# Substitutions in a minibinder against an MHC class I-like protein

The target is an MHC class I-like antigen recognition-like domain-containing protein from Clupeocephala.

Target sequence: MFHLLTCFLTPFSHVSLQINTLYTTFTLSKDVALPGIYEFTALGLLDDQEIDYYNSQEQVKVPKQDWMKEKLQPDYWDKGTQSRKSKEQWFKVNVDILMQRMGHNQTG

Starting binder sequence: PKKTLEEYLEEARELFSDPEDLKIALGFALEAFVSENGVGSPDFSVENMLELIEEFREEHPNVPEEQLQQGRDLVEEEEEVLEALQ

In silico complex, binder last:
């Protein structure tokens, strides 16, 4: 009934996994040509407050709160940016593979 | 209504029988679990989440180390944020 990938793999939609703690929600929006909608985003949340953000167009992790900018060292932002670039590539490559395999497995 | 790691793993096994496809699906299962539960929740500290990732590696030795490291990196980033709050 529920597939593992429904949280991450819907065309033209966002998949968001959210709880009221410190976490990051990722979206992958394949083949969407709408203004302000990016193929991949990562949004950091602390108790419903946005704290950091990454998108596939700008490819840089940025603070969403002044205290994040003030309290976290530059290497947090540099490492975070590289981590999000790696995750974006992993999602894009592996989502396509799994979608093709799910179609093949269902028919084959 | 949050899924446990075991529930994510069972869904992956139901979807995929090919070992390479299952390896990828298990990586997504770990990512979904870490993202949905987060650190600092009643159920998970930083230490607990790192322990779950290690248990996942031990149970699934063919999962690519890169996927495991992406999970650890996310937990470490969250630890830095929690420390900044103190």
């Amino acid at each position: 009934m529920f597939h593992l990938l429904t949280c991450f793999l819907t065309p033209f939609s966002h998949v968001s996994l959210q709880i009221n703690t410190l976490y990051t929600t990722f979206t992958l929006s394949k083949d969407v040509a709408l203004p302000g909608i990016y193929e991949f985003t990562a949004l950091g949340l602390l108790d419903d407050q946005e704290i950091d953000y990454y998108n596939s167009q700008e490819q840089v992790k940025v603070p969403k709160q002044d205290w994040m900018k003030e309290k976290l060292q530059p290497d947090y932002w540099d490492k975070g940016t590289q981590s999000r670039k790696s995750k974006e590539q992993w999602f894009k490559v592996n989502v396509d593979i799994l979608m093709q395999r799910m179609g093949h497995n269902q028919t084959g | 209504p949050k899924k446990t790691l075991e529930e994510y793993l069972e869904e992956a096994r139901e979807l995929f029988s090919d070992p390479e496809d299952l390896k990828i699906a298990l990586g997504f299962a770990l990512e979904a679990f870490v993202s949905e539960n987060g650190v600092g929740s009643p159920d998970f500290s930083v230490e607990n989440m790192l322990e779950l990732i290690e248990e996942f590696r031990e149970e699934h030795p063919n999962v690519p180390e890169e996927q495991l490291q992406q999970g650890r990196d996310l937990v470490e980033e969250e630890e830095e944020v929690l420390e900044a709050l103190q």

Every structure and effect described here is a computational prediction, not a measurement.

## L85W

L85W, in the binder's fourth helix, leaves predicted binding about as it is. Tryptophan rests against target L46 and W67, just as leucine does, so the larger ring seems to find nothing extra. The starting design remains the reference.

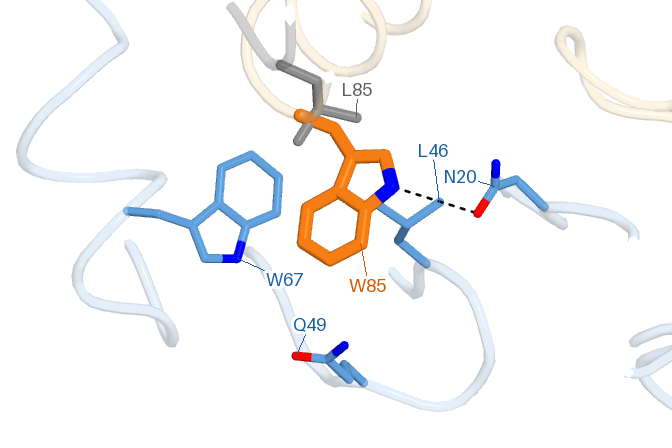
L85W beside target L46 and W67, with the old side chain gray, the new one orange and target residues blue. Each close-up shows one of several predicted models, with close polar atoms joined by dashes; only those that persist from model to model count as bonds in the text.

## Y8L, V39L and E77S

Together, Y8L, V39L and E77S are predicted to strongly disfavor complex formation. The mutant cannot be placed reliably on the target and is dropped. In the reference, binder Y8 in helix 1 has no consistent target contact, and loop residue V39 only grazes target L22. E77 in helix 4 forms salt bridges with target K61 and R84, which a short, neutral serine cannot replace. That makes E77S the main suspect, although this mutant does not isolate it.

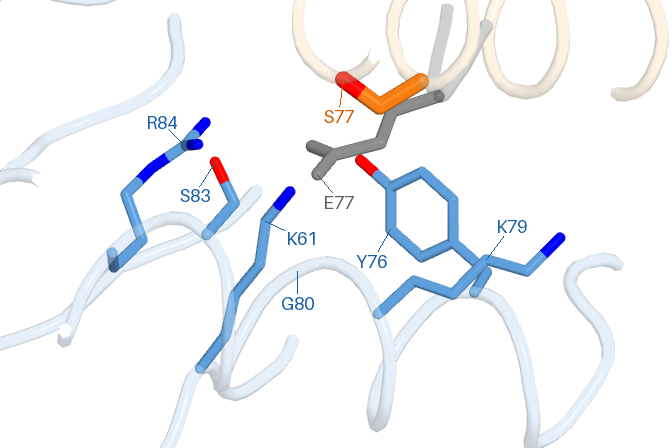
E77S with target K61, Y76, S83 and R84.

## E80D

The E80D variant shows essentially unchanged predicted binding. Shortening this helix 4 acid takes it away from the like charge of target D75 while keeping contact with target Y76. The binder also shifts, trading contacts elsewhere, and any relief from repulsion brings no net benefit. The reference keeps E80.

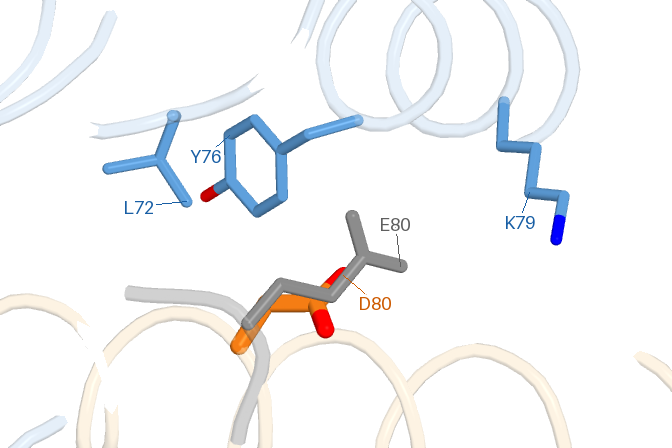
E80D with target L72, Y76 and K79.

## Q70Y

Should the binder carry Q70Y, its affinity is expected to rise. Glutamine at this helix 4 position only brushes target S86, K87 and W90, whereas tyrosine lies against K87. A broad ring against the hydrocarbon part of a lysine plausibly buries more surface. This mutant becomes the reference.

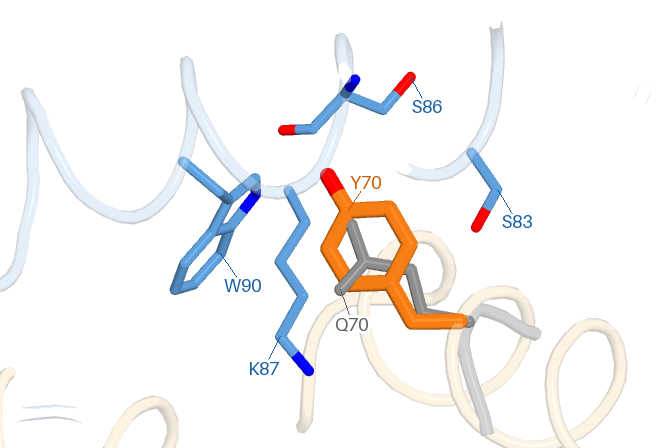
Q70Y with target S86, K87 and W90.

## A32S

A32S, in the binder's second helix, strengthens predicted binding. Neither alanine nor serine touches the target consistently, so direct contacts don't explain the gain. The binder shifts: its F16 and D21 reach target I97 and its F28 reaches target M102, while D21 loses a salt bridge to target R101. A32S is carried forward.

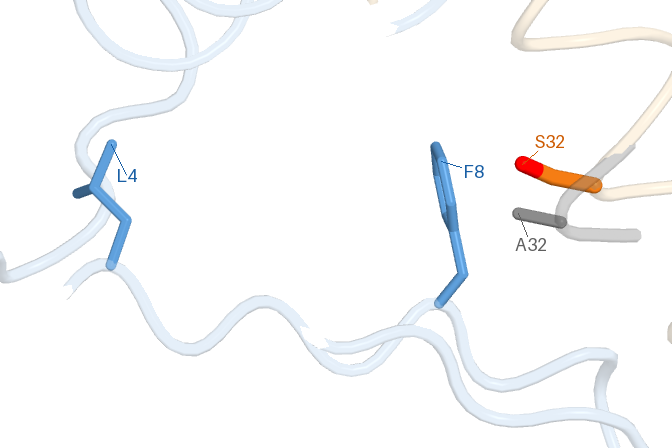
A32S with target L4 and F8.

## E31Q

E31Q is predicted to favor complex formation. At this helix 2 position, a salt bridge to target K87 becomes a hydrogen bond, so a neutral amide appears to be partner enough for the lysine. The binder shifts again and its D21 regains the salt bridge to target R101, so part of the benefit may be indirect. Q31 joins the reference.

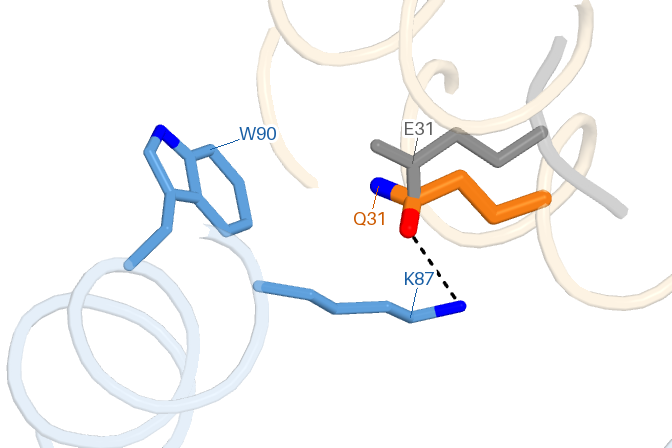
E31Q with target K87 and W90.

## S17D, E78W and A84V

The variant combining S17D, E78W and A84V shows better predicted binding. In binder helix 4, W78 reaches target Y23 as well as L22, which the glutamate already touches. V84 leans on target K71 and L72, where alanine touches L72 and makes a backbone hydrogen bond to K71. Binder loop position 17 goes from grazing target G108 to having no lasting contact.

Added nonpolar surface on helix 4 is a reasonable explanation, but no single substitution can take the credit. All three are kept.

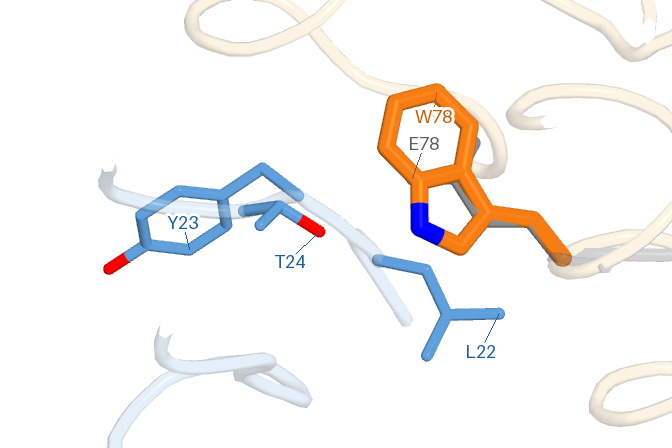
E78W with target L22, Y23 and T24.

## E77W

With E77W, the binder's affinity is expected to fall sharply. No dependable bound arrangement emerges. Tryptophan removes the charge that pairs helix 4 with target K61 and R84, and this is probably the problem, since the mutant containing a small serine here fares similarly. The reference keeps E77.

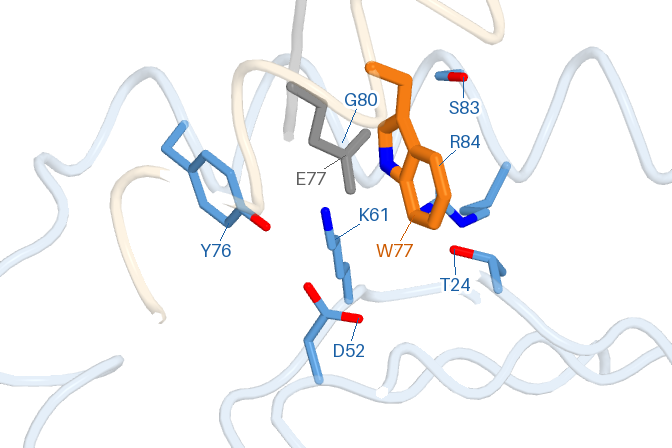
E77W overlaid on the reference pose, with target K61, Y76 and R84.

## L15R

L15R, in the binder's first helix, strengthens modelled binding. Leucine's backbone hydrogen bond to target N105 gives way to an arginine lying alongside target R101, while binder D21 loses its salt bridge to R101. Two positive side chains are not an obvious match, so the gain may arise elsewhere: binder F16 now meets target I97, F28 meets target L28, and Y70 hydrogen-bonds to the backbone of target S86. This mutant is the new reference.

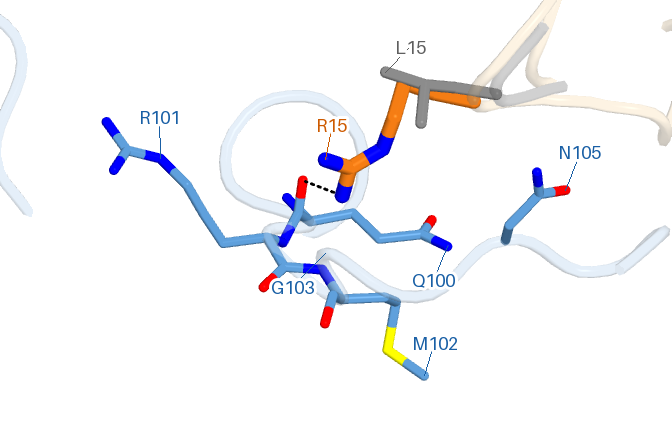
L15R with target R101 and N105.

## F16L

F16L is predicted to strongly disfavor complex formation. This binder loop residue switches from target I97 to L98. Binder F28 also loses target L28, and Y70 loses its hydrogen bond to target S86, although D21 pairs with target R101 again. The cost may come from this wider rearrangement, which undoes several contacts that accompany L15R. The substitution is dropped.

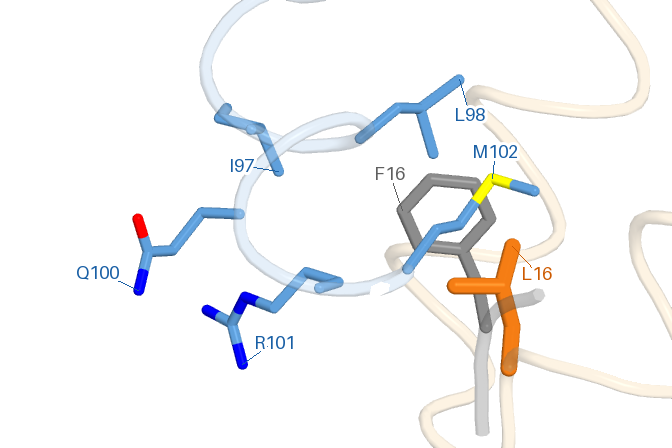
F16L with target I97, L98 and R101.

## L82P

The L82P variant shows much poorer predicted binding. Leucine sits against target L22, while the proline mutant has no trustworthy placement. Proline lacks the backbone NH needed for helical hydrogen bonding, so it probably distorts helix 4 and the contacts along it. L82 stays.

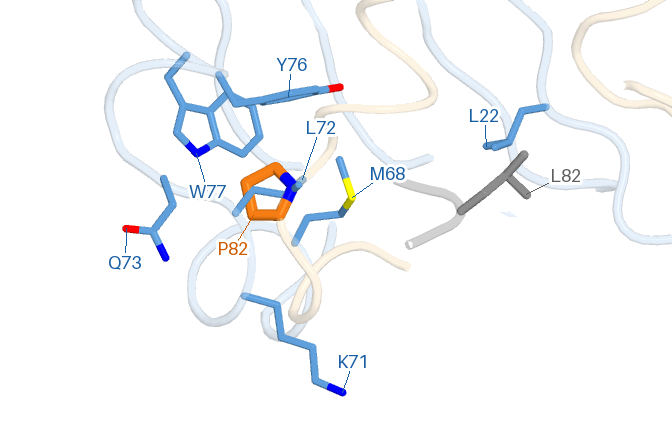
L82P overlaid on the reference pose, with target L22, M68 and Y76.

## S35T

Should the binder carry S35T, its affinity is expected to fall. Both residues at this helix 2 position touch target F26 and share a backbone-to-backbone hydrogen bond with target T24, so local contacts don't explain the loss. Threonine's extra methyl may nudge the helices: binder I24 loses target L98 and binder D73 loses target S83, though Q67 gains a hydrogen bond to target W90. The reference keeps S35.

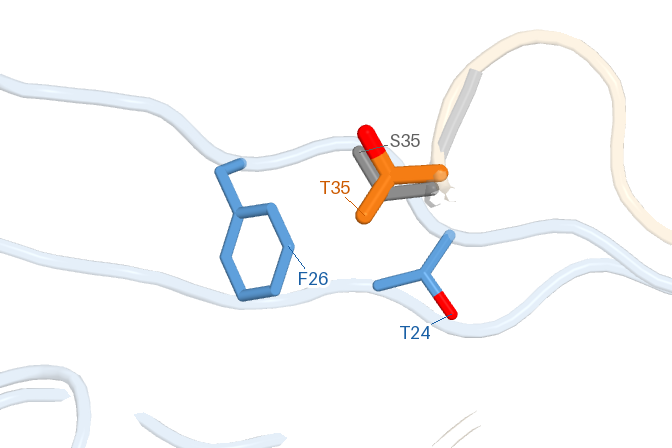
S35T with target T24 and F26.

## F16V

F16V in the binder loop leaves predicted binding much as it is. Valine gives up the contact with target I97 and only skims target Q100. Losing the ring or the I97 contact therefore seems insufficient to explain the F16L result. The reference is unchanged.

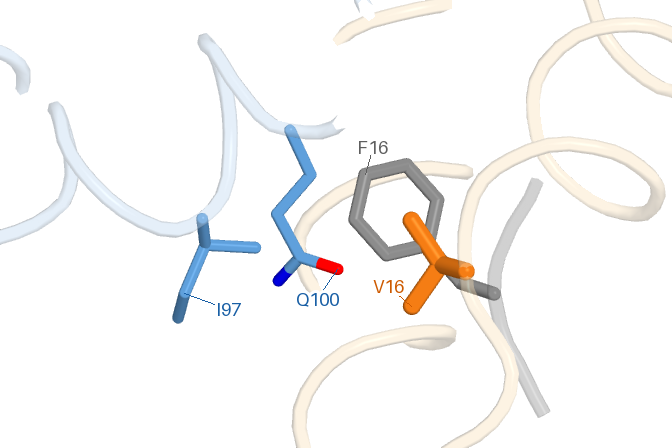
F16V with target I97 and Q100.

## E77L

E77L is computed to strongly disfavor complex formation. Leucine is close to glutamate in size and suits a helix, yet the mutant finds no reliable position on the target. This points to the lost salt bridges with target K61 and R84 more than to bulk. E77 is retained.

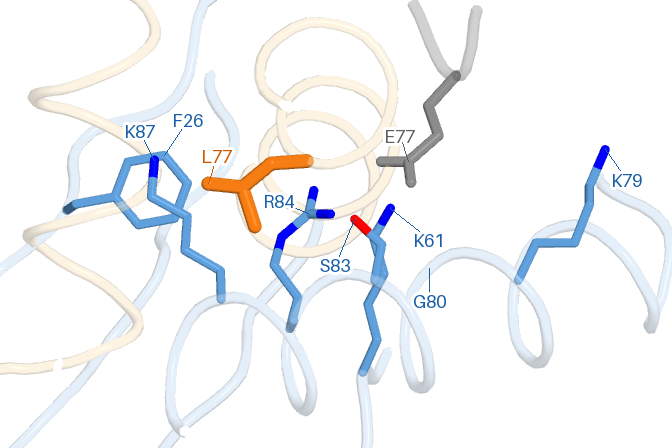
E77L overlaid on the reference pose, with target K61, S83 and R84.

## V81M

The V81M variant shows far poorer predicted binding. Valine on helix 4 nestles among target L22, W67, M68 and Y76, and methionine exchanges W67 for target I51. Binder S35 and D73 lose their hydrogen bonds to target T24 and S83, and binder E77 approaches the like charge of target D52. The longer side chain may fit only by displacing its surroundings. The reference keeps V81.

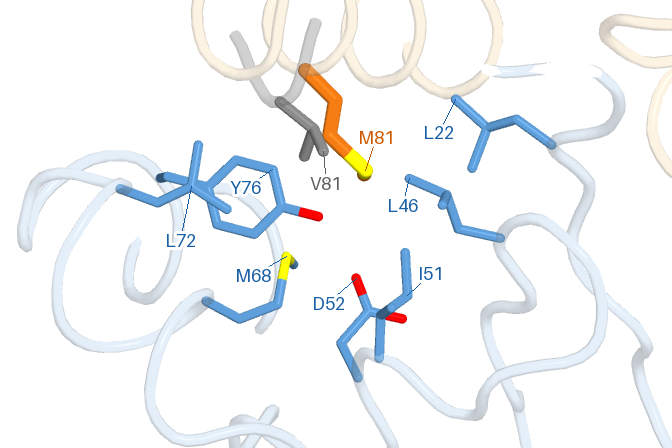
V81M with target L22, I51, M68 and Y76.

## F16Y

With F16Y, the binder's affinity is expected to hold steady. Tyrosine preserves the loop's contact with target I97 and adds a hydrogen bond to that residue's backbone, which may merely replace one made with water. F16 stays in the reference.

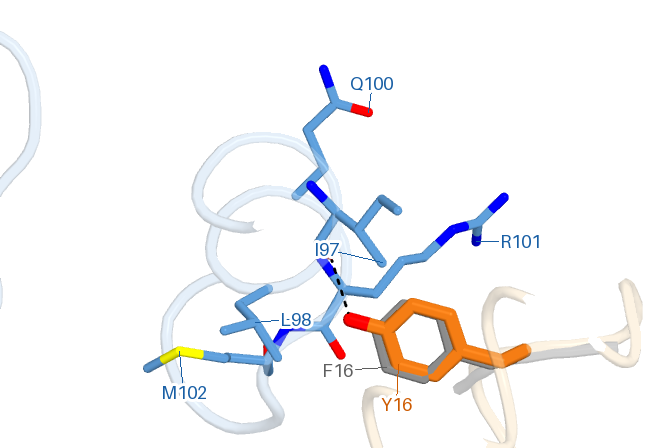
F16Y with target I97, L98 and R101.

## E80Y

E80Y in binder helix 4 weakens predicted binding. In the current reference, glutamate touches target Y76 and forms a salt bridge with target K79, despite sitting near target D75. Tyrosine keeps Y76 and adds target L72 but loses the bridge, and binder D73 loses its hydrogen bond to target S83. Since aspartate is tolerated in the starting design, this position may prefer an acid. E80Y is dropped.

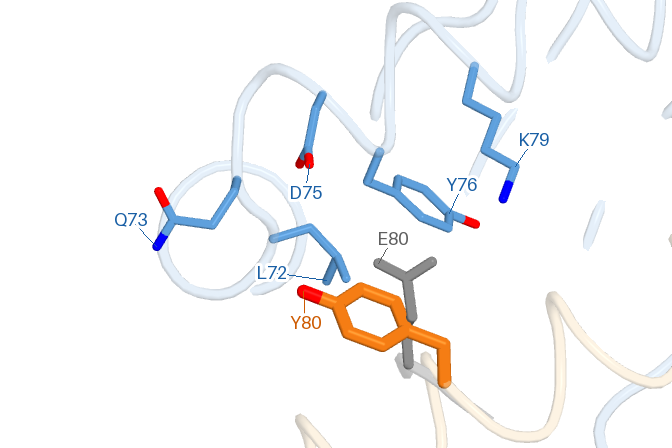
E80Y with target L72, D75, Y76 and K79.

## The resulting design

The best design carries L15R, S17D, E31Q, A32S, Q70Y, E78W and A84V. Its predicted binding is far better than that of the start, and its interface is modelled with confidence.

Final binder sequence: PKKTLEEYLEEARERFDDPEDLKIALGFALQSFVSENGVGSPDFSVENMLELIEEFREEHPNVPEEQLQYGRDLVEEWEEVLEVLQ

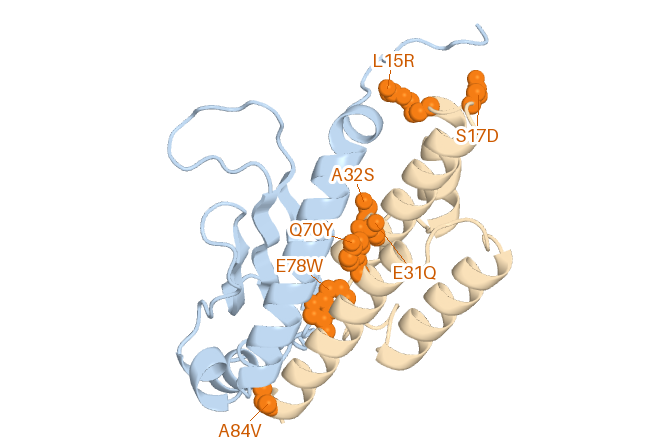
The final complex, with the target pale blue, the binder pale orange and side chains that differ from the start as orange spheres.

## What this target wants from a binder

The predictions favor an interface built largely on binder helix 4. The clearest preference is for glutamate at 77, facing target K61 and R84. Nearby, they favor a compact valine at 81, leucine at 82, an acid at 80, and tyrosine at 70 against target S86, K87 and W90. Binder W78 and V84 extend the nonpolar contact, though their benefit is seen only together with D17.

Binder helix 2 supplies nonpolar I24 and F28 against target W90 and L98, neither of which is varied in the binder. Along this helix, the predictions prefer glutamine at 31 for target K87 and serines at 32 and 35. In helix 1, they prefer arginine to leucine at 15.

The changes to avoid in the binder are an uncharged residue at 77, methionine at 81, proline at 82 and leucine at 16, followed by the less costly threonine at 35 and tyrosine at 80. Extra bulk at 85 or an extra hydrogen bond at 16 brings no predicted gain.